Q: What surface of the target does the binder cover?

A: The target is a putative small secreted protein from Hymenobacter. The binder, a 63-residue minibinder with two helices, starts out across a hydrophobic stretch near the target's N-terminus and a set of acidic side chains farther along. Every structure here, like every gain, loss or tie, is a computational estimate rather than a measurement.

Q: The target sequence is: MKKALYPMLAAALLLSACDEADIEKGTPSCVRQKIINLERDTPCDEGAYVKEYSFQGKTVYVFDAGNCIADGSAEVTDADCNTLGYLGGFGGSIQINGENFSNAKYKRTVWEQ

The starting binder, our first running best, is: SKEEEMEMLREMIEFLQREVKRQLAAKRAGAGAPLRARMAARNSLKATQRPQRRAKRMLKDLQ

Modelled complex:
């Protein structure tokens, strides 16, 4: 095992883990800040994520705080972080902006816990 | 070399995953502990998860 490589990798991981929470490149800055807040504030130990979709001709983001919250809802925003609606919750909401979100096209996961 | 870096990243990711599993089990066992202890466990878990996510990102970028 190469001892010099491990210290360099450990240092790089520590420096990179400060603020960014390993968010995919090209994620809008407002979305990046919401991800940092989500990672800090979620009560869940796992299952949180932020996913990017194409929906109604626009790029949108789904913010899920994790799998530990009964009746939890996921916020959906546009690329400028304007809230478009919520998915799930007590009512099992499935519509955003008047259309079933099942029509959205998944593009990528920009962050996950 | 690139292949050596990828293998080291895989090993680091596996090591960190074992640590995450251990910490999750400990948090479940300590759910009745005082708030200070529960917050320390939460912070320790985050301190393990953040480098693991970064290592996974670095590995993805090399592929």

What does R54→Q + R57→Q do? In the binder's second helix, R54 rests against target L13 and S16, and R57 forms a salt bridge with target E24.

A: Computed binding goes down sharply, and the variant has no reliable placement. Glutamine can hydrogen-bond but carries no charge, so losing the attraction to E24 is a plausible cause.

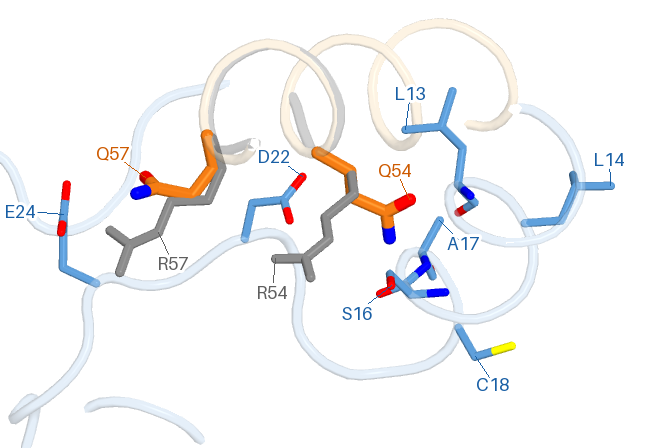
R54→Q + R57→Q overlaid on the earlier pose near target L13, S16 and E24, with old side chains gray, new ones orange and target residues blue. The close-ups each come from a single predicted structure, whose polar contacts are dashed; the text counts only contacts that most of the models share.

Q: And R50→Y + K60→R? Binder R50 pairs with target E39, and binder K60 with target E24.

A: This variant underperforms badly in silico, leaving its pose uncertain. Arginine preserves the charge at 60, so suspicion falls on tyrosine, which cannot form a salt bridge.

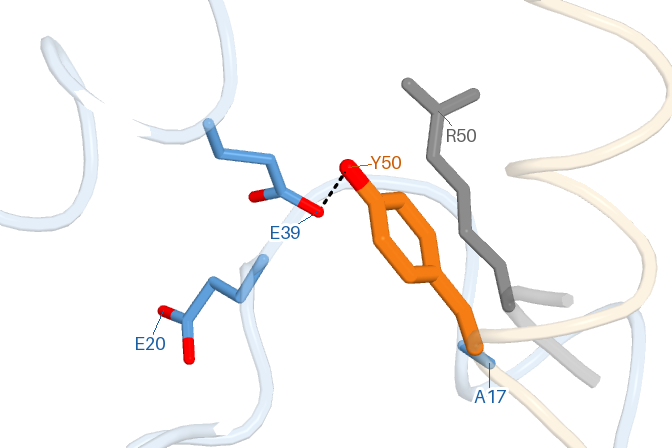
R50→Y beside target E20 and E39.

Q: What about L9→V + R42→G? Binder L9 grazes the target's own L9, while binder R42 hydrogen-bonds to the backbone of target R40 and T42.

A: Computed binding falls a long way, with no dependable pose. Glycine has no side chain to reach that backbone and tends to loosen helices; either could matter.

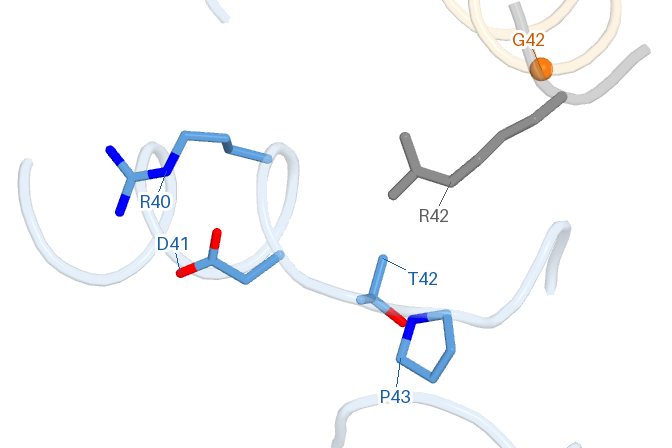
R42→G near target R40 and T42.

Q: How does K27→P + R54→Q fare? K27, in the binder's first helix, makes a salt bridge with target D45, and R54 lies against target L13 and S16.

A: It underperforms heavily in silico and cannot be placed with confidence. Proline removes the charge and probably distorts the helix, though R54→Q may contribute too.

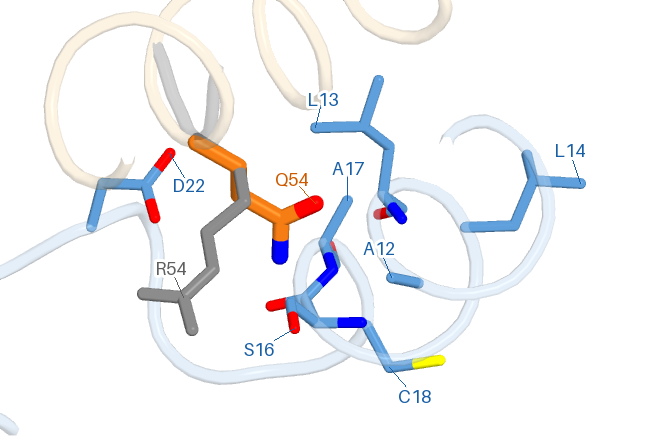
R54→Q overlaid on the earlier pose near target L13 and S16.

Q: Take E4→D + M58→D. Binder E4 brushes target K2 and L5, and binder M58 brushes target L9 and L13.

A: Computed binding goes down steeply, and the pose is unresolved. Such light contacts explain little, but aspartate suits helices poorly and adds negative charge at 58 against an acidic target.

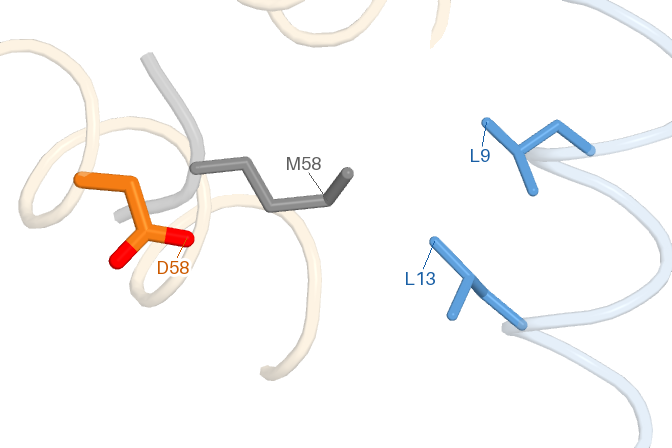
M58→D near target L9 and L13.

Q: What happens with E11→Q + Q23→M + K60→R? On the binder, E11 just reaches target Y6, Q23 has no lasting contact, and K60 pairs with target E24.

A: The variant underperforms in silico and lacks a trustworthy pose. The old contacts offer no clear explanation.

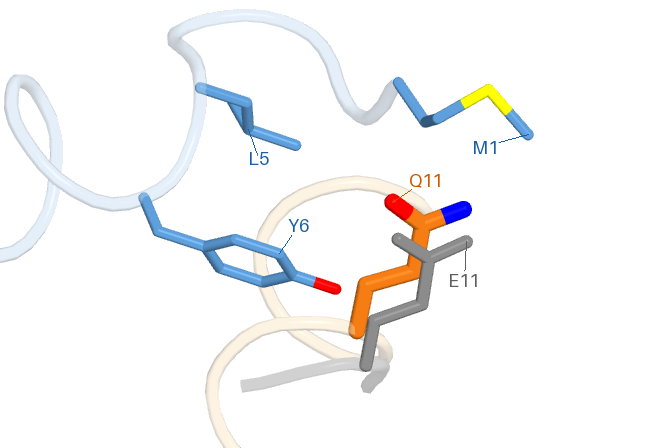
E11→Q near target L5 and Y6.

Q: And L24→K + K46→R + M58→L? Binder L24 leans on target D45, K46 engages target E39 through a salt bridge and a backbone hydrogen bond, and M58 skims target L9 and L13.

A: Computed binding goes down, with no settled placement. Lysine may fit less well than a compact hydrophobic group at 24, but these edits cannot be separated.

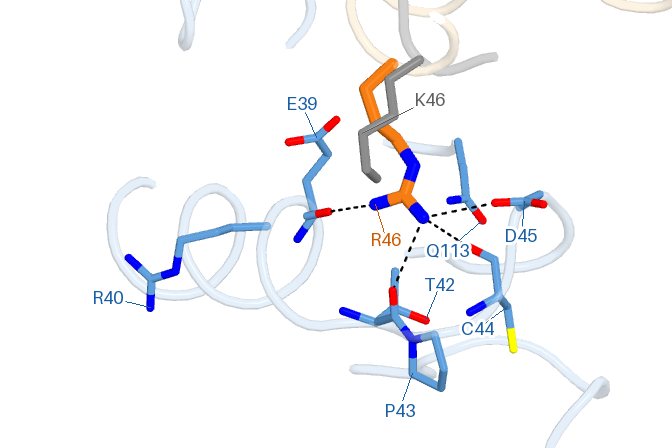
K46→R near target E39 and R40.

Q: What of E11→D + R57→E? Binder E11 lightly touches target Y6, and R57 pairs with target E24.

A: There is a large drop in computed binding, and the pose is unreliable. Reversing the charge at 57 likely turns attraction to E24 into repulsion.

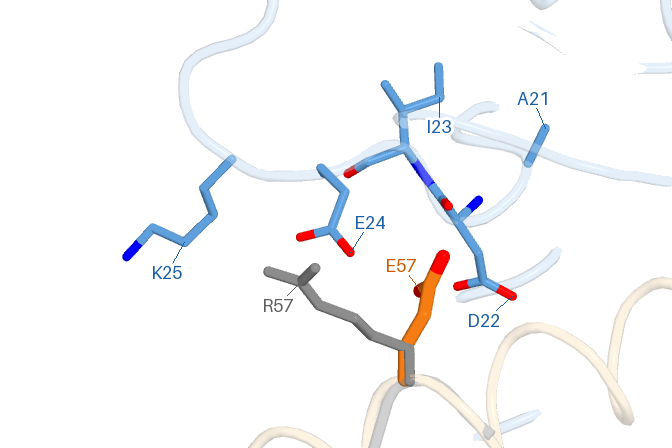
R57→E overlaid on the earlier pose near target D22 and E24.

Q: How about L24→I + A55→L? Binder L24 sits against target D45, and A55 against target L13.

A: It outperforms the start in silico and becomes the running best, carrying both edits forward. I24 still meets D45, while L55 has no persistent target contact. Branched isoleucine may fit more snugly, but the contacts don't show why the pair helps.

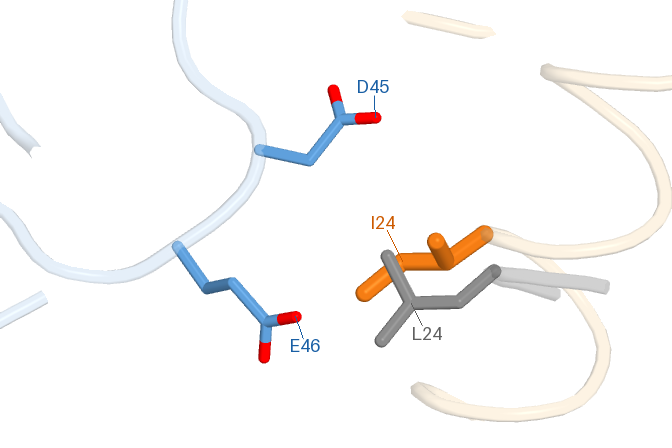
L24→I beside target D45 and E46.

Q: What does R53→Y + R54→Q do? In the running best, R53 forms salt bridges with target D22 and E39 and touches W111 and Q113. Binder R54 meets target A21 and makes a backbone hydrogen bond with D22.

A: Computed binding goes down sharply, without a credible pose. Removing both positive charges probably weakens the attraction to these acidic loops.

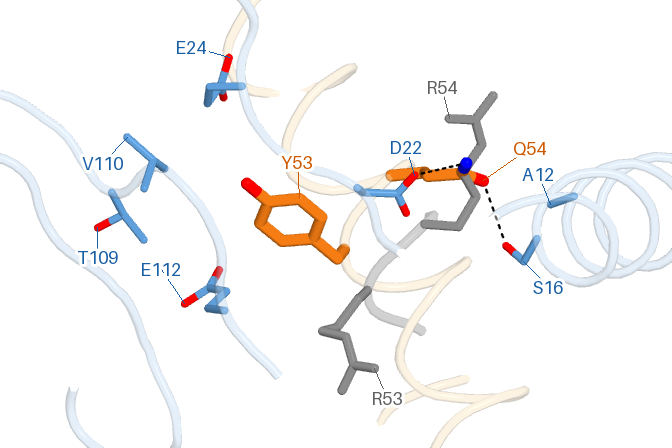
R53→Y + R54→Q near target D22, E24 and V110.

Q: And R28→K + R42→Q + K46→S? Binder R28 grazes target E46, and R42 bonds to the backbone of target R40 and T42. Binder K46 pairs with target E39, bonds to its backbone and touches R40.

A: This one underperforms by a wide margin in silico, its placement uncertain. The shorter, neutral side chains at 42 and 46 may fail to reach the target.

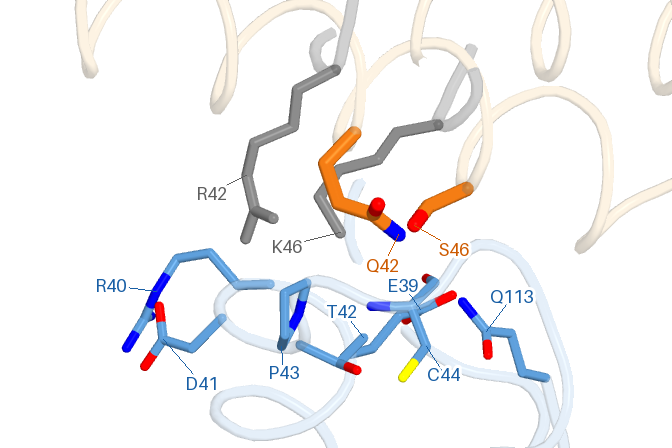
R42→Q + K46→S near target E39, R40 and T42.

Q: What about S1→A + R57→L? Binder S1 makes no regular contact, while R57 lies along target E24 in a salt bridge.

A: Computed binding plunges, and no firm pose emerges. With S1 off the interface, the lost charge at 57 is the likelier cause, consistent with the glutamine and glutamate variants.

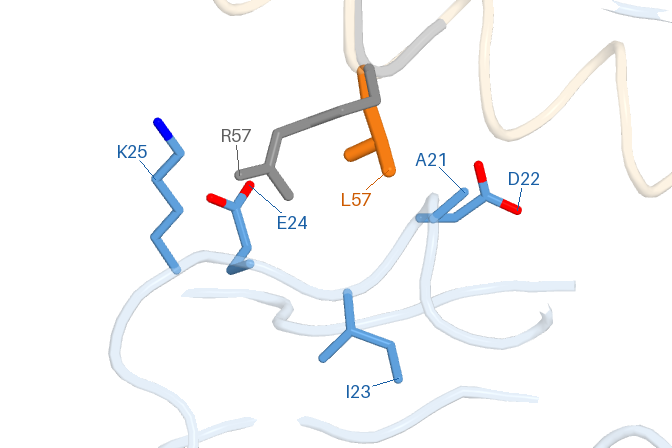
R57→L overlaid on the earlier pose near target D22 and E24.

Q: How does K27→R + P51→A fare? Binder K27 pairs with target D45, and P51, within the second helix, has no stable contact.

A: Computed binding goes up, and both edits join the running best. R27 keeps the salt bridge, A51 meets target L13, and binder K21 now pairs with target E46. Binder K46 loses its salt bridge to target E39, and R53 its contact with target Q113. Replacing proline may regularize the helix, and arginine may hold D45 better; neither is tested alone.

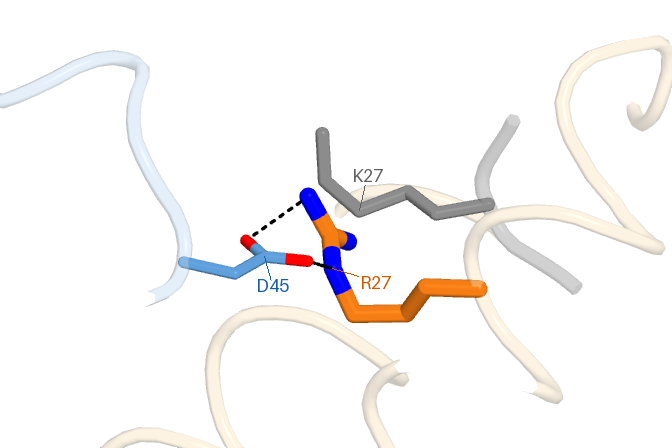
K27→R beside target D45.

Q: Take K46→L + Q49→H + K60→R. Binder K46 and Q49 hydrogen-bond to the backbone of target E39 and D45 respectively, and K60 pairs with target E24.

A: The variant outperforms the running best in silico and replaces it, with all three edits kept. L46 rests on E39, H49 retains the D45 bond and reaches target Q113, and R60 still pairs with E24. The pose shifts: binder R50 meets target E20, R57 pairs with target D22, and R53 bonds to the D22 backbone while giving up its E39 salt bridge. The gain may reflect this overall refit. K60→R also appears in two losing variants, so its own effect is unclear.

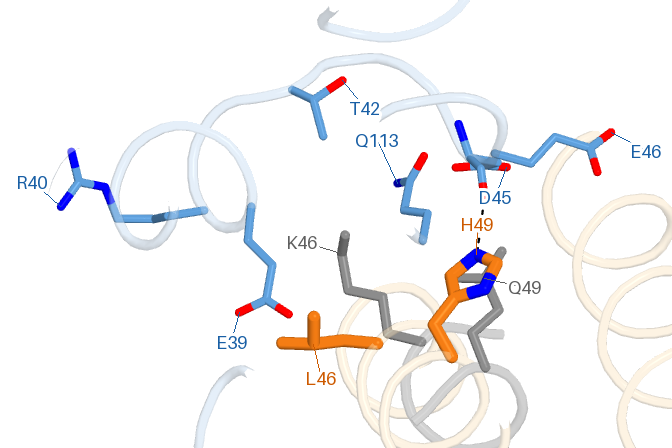
Q49→H + K46→L near target E39, D45 and Q113.

Q: And L35→K + S44→M? Neither binder residue keeps in touch with the target.

A: Computed binding is essentially unchanged, so the running best stays. Binder R54 gains a salt bridge with target D22, but both new side chains remain off the interface, which probably explains the tie.

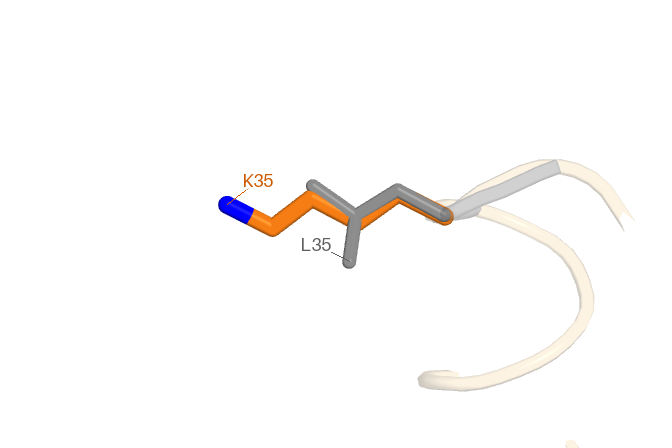
L35→K, with no target residue close enough to draw.

Q: What happens with I24→K + T48→A? Binder I24 nestles against target D45 and E46, and T48 has no consistent contact.

A: Computed binding goes down substantially. K24 still touches D45 and forms a salt bridge with E46, while A48 grazes target L15. Binder M12 and L16 pick up target A11 and L15, but R27 no longer lies snugly against D45. Lysine may disturb the fit around D45; a new salt bridge is no guarantee of a gain.

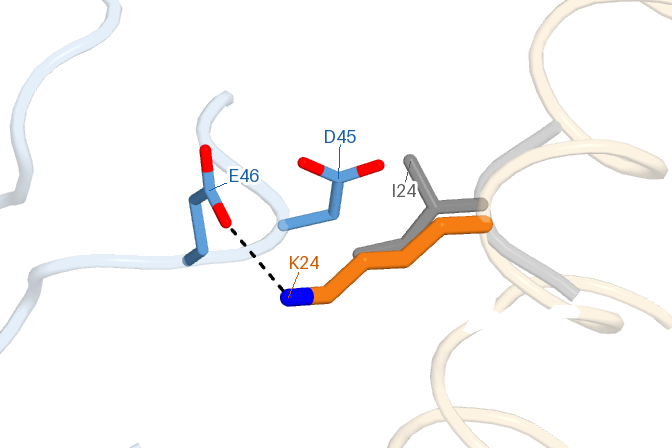
I24→K beside target D45 and E46.

Q: How about I24→N + L45→R + H49→Q? All three binder residues meet target D45, with I24 also touching E46 and H49 touching Q113.

A: It underperforms severely in silico and has no dependable placement. Swapping both hydrophobic side chains for polar ones probably disrupts the packing around D45.

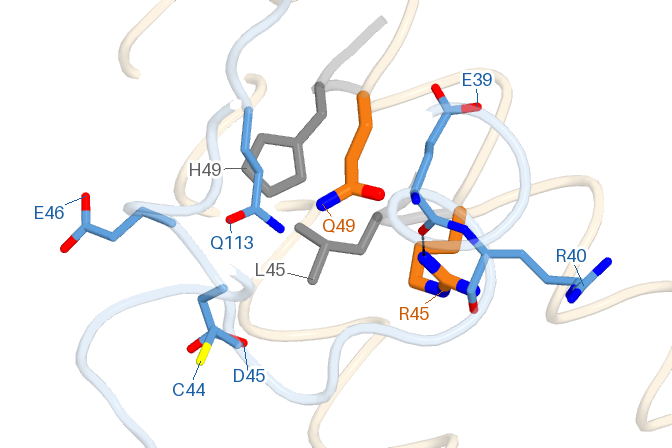
H49→Q + L45→R near target D45, E46 and Q113.

Q: What does L16→I + R50→I do? Binder L16 has no sustained contact, while R50 rests on target E20 and pairs with E39.

A: Computed binding drops far below the running best, and the pose is in doubt. Like tyrosine earlier, isoleucine cannot pair with E39, which suggests the charge at 50 matters.

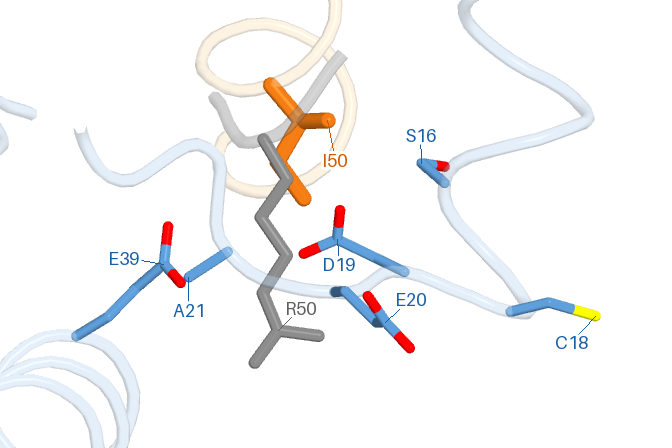
R50→I near target E20 and E39.

Q: Which design is best overall?

A: The one carrying L24→I + K27→R + K46→L + Q49→H + P51→A + A55→L + K60→R. It far outperforms the start in silico, and its interface is predicted with confidence.

Its sequence is: SKEEEMEMLREMIEFLQREVKRQIAARRAGAGAPLRARMAARNSLLATHRAQRRLKRMLRDLQ

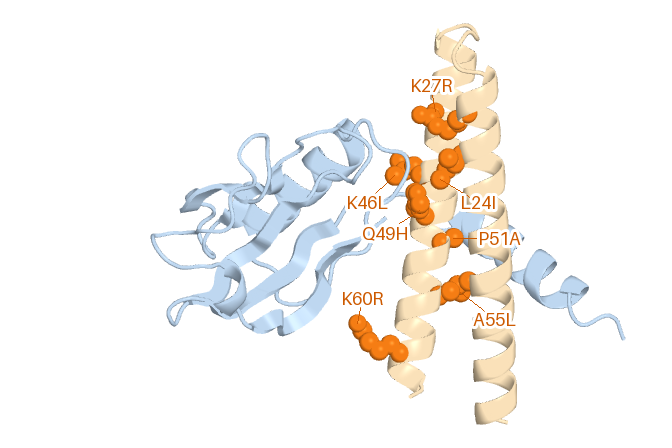
The final complex, with the target pale blue, the binder pale orange and side chains that differ from the start as orange spheres.

Q: What does this target want from a binder?

A: The predictions favor long, positive side chains facing its acidic residues. Binder R50 pairs with target E39, R53 and R60 with E24, R57 with D22, R27 with D45, and K21 with E46. Binder R42 bonds to the backbone of target R40 and T42, and R53 also reaches target V110 and W111.

They also favor close packing beside those charges: binder I24 and L45 against target D45, H49 bonding to its backbone, and L46 against target E39. At the edge, binder M12 meets target A10.

Because edits come in groups, the evidence for each position is indirect. Still, the predictions argue against removing the arginines at binder 42, 50, 53, 54 or 57, putting polar residues at 24, or introducing proline, glycine or aspartate into the helices.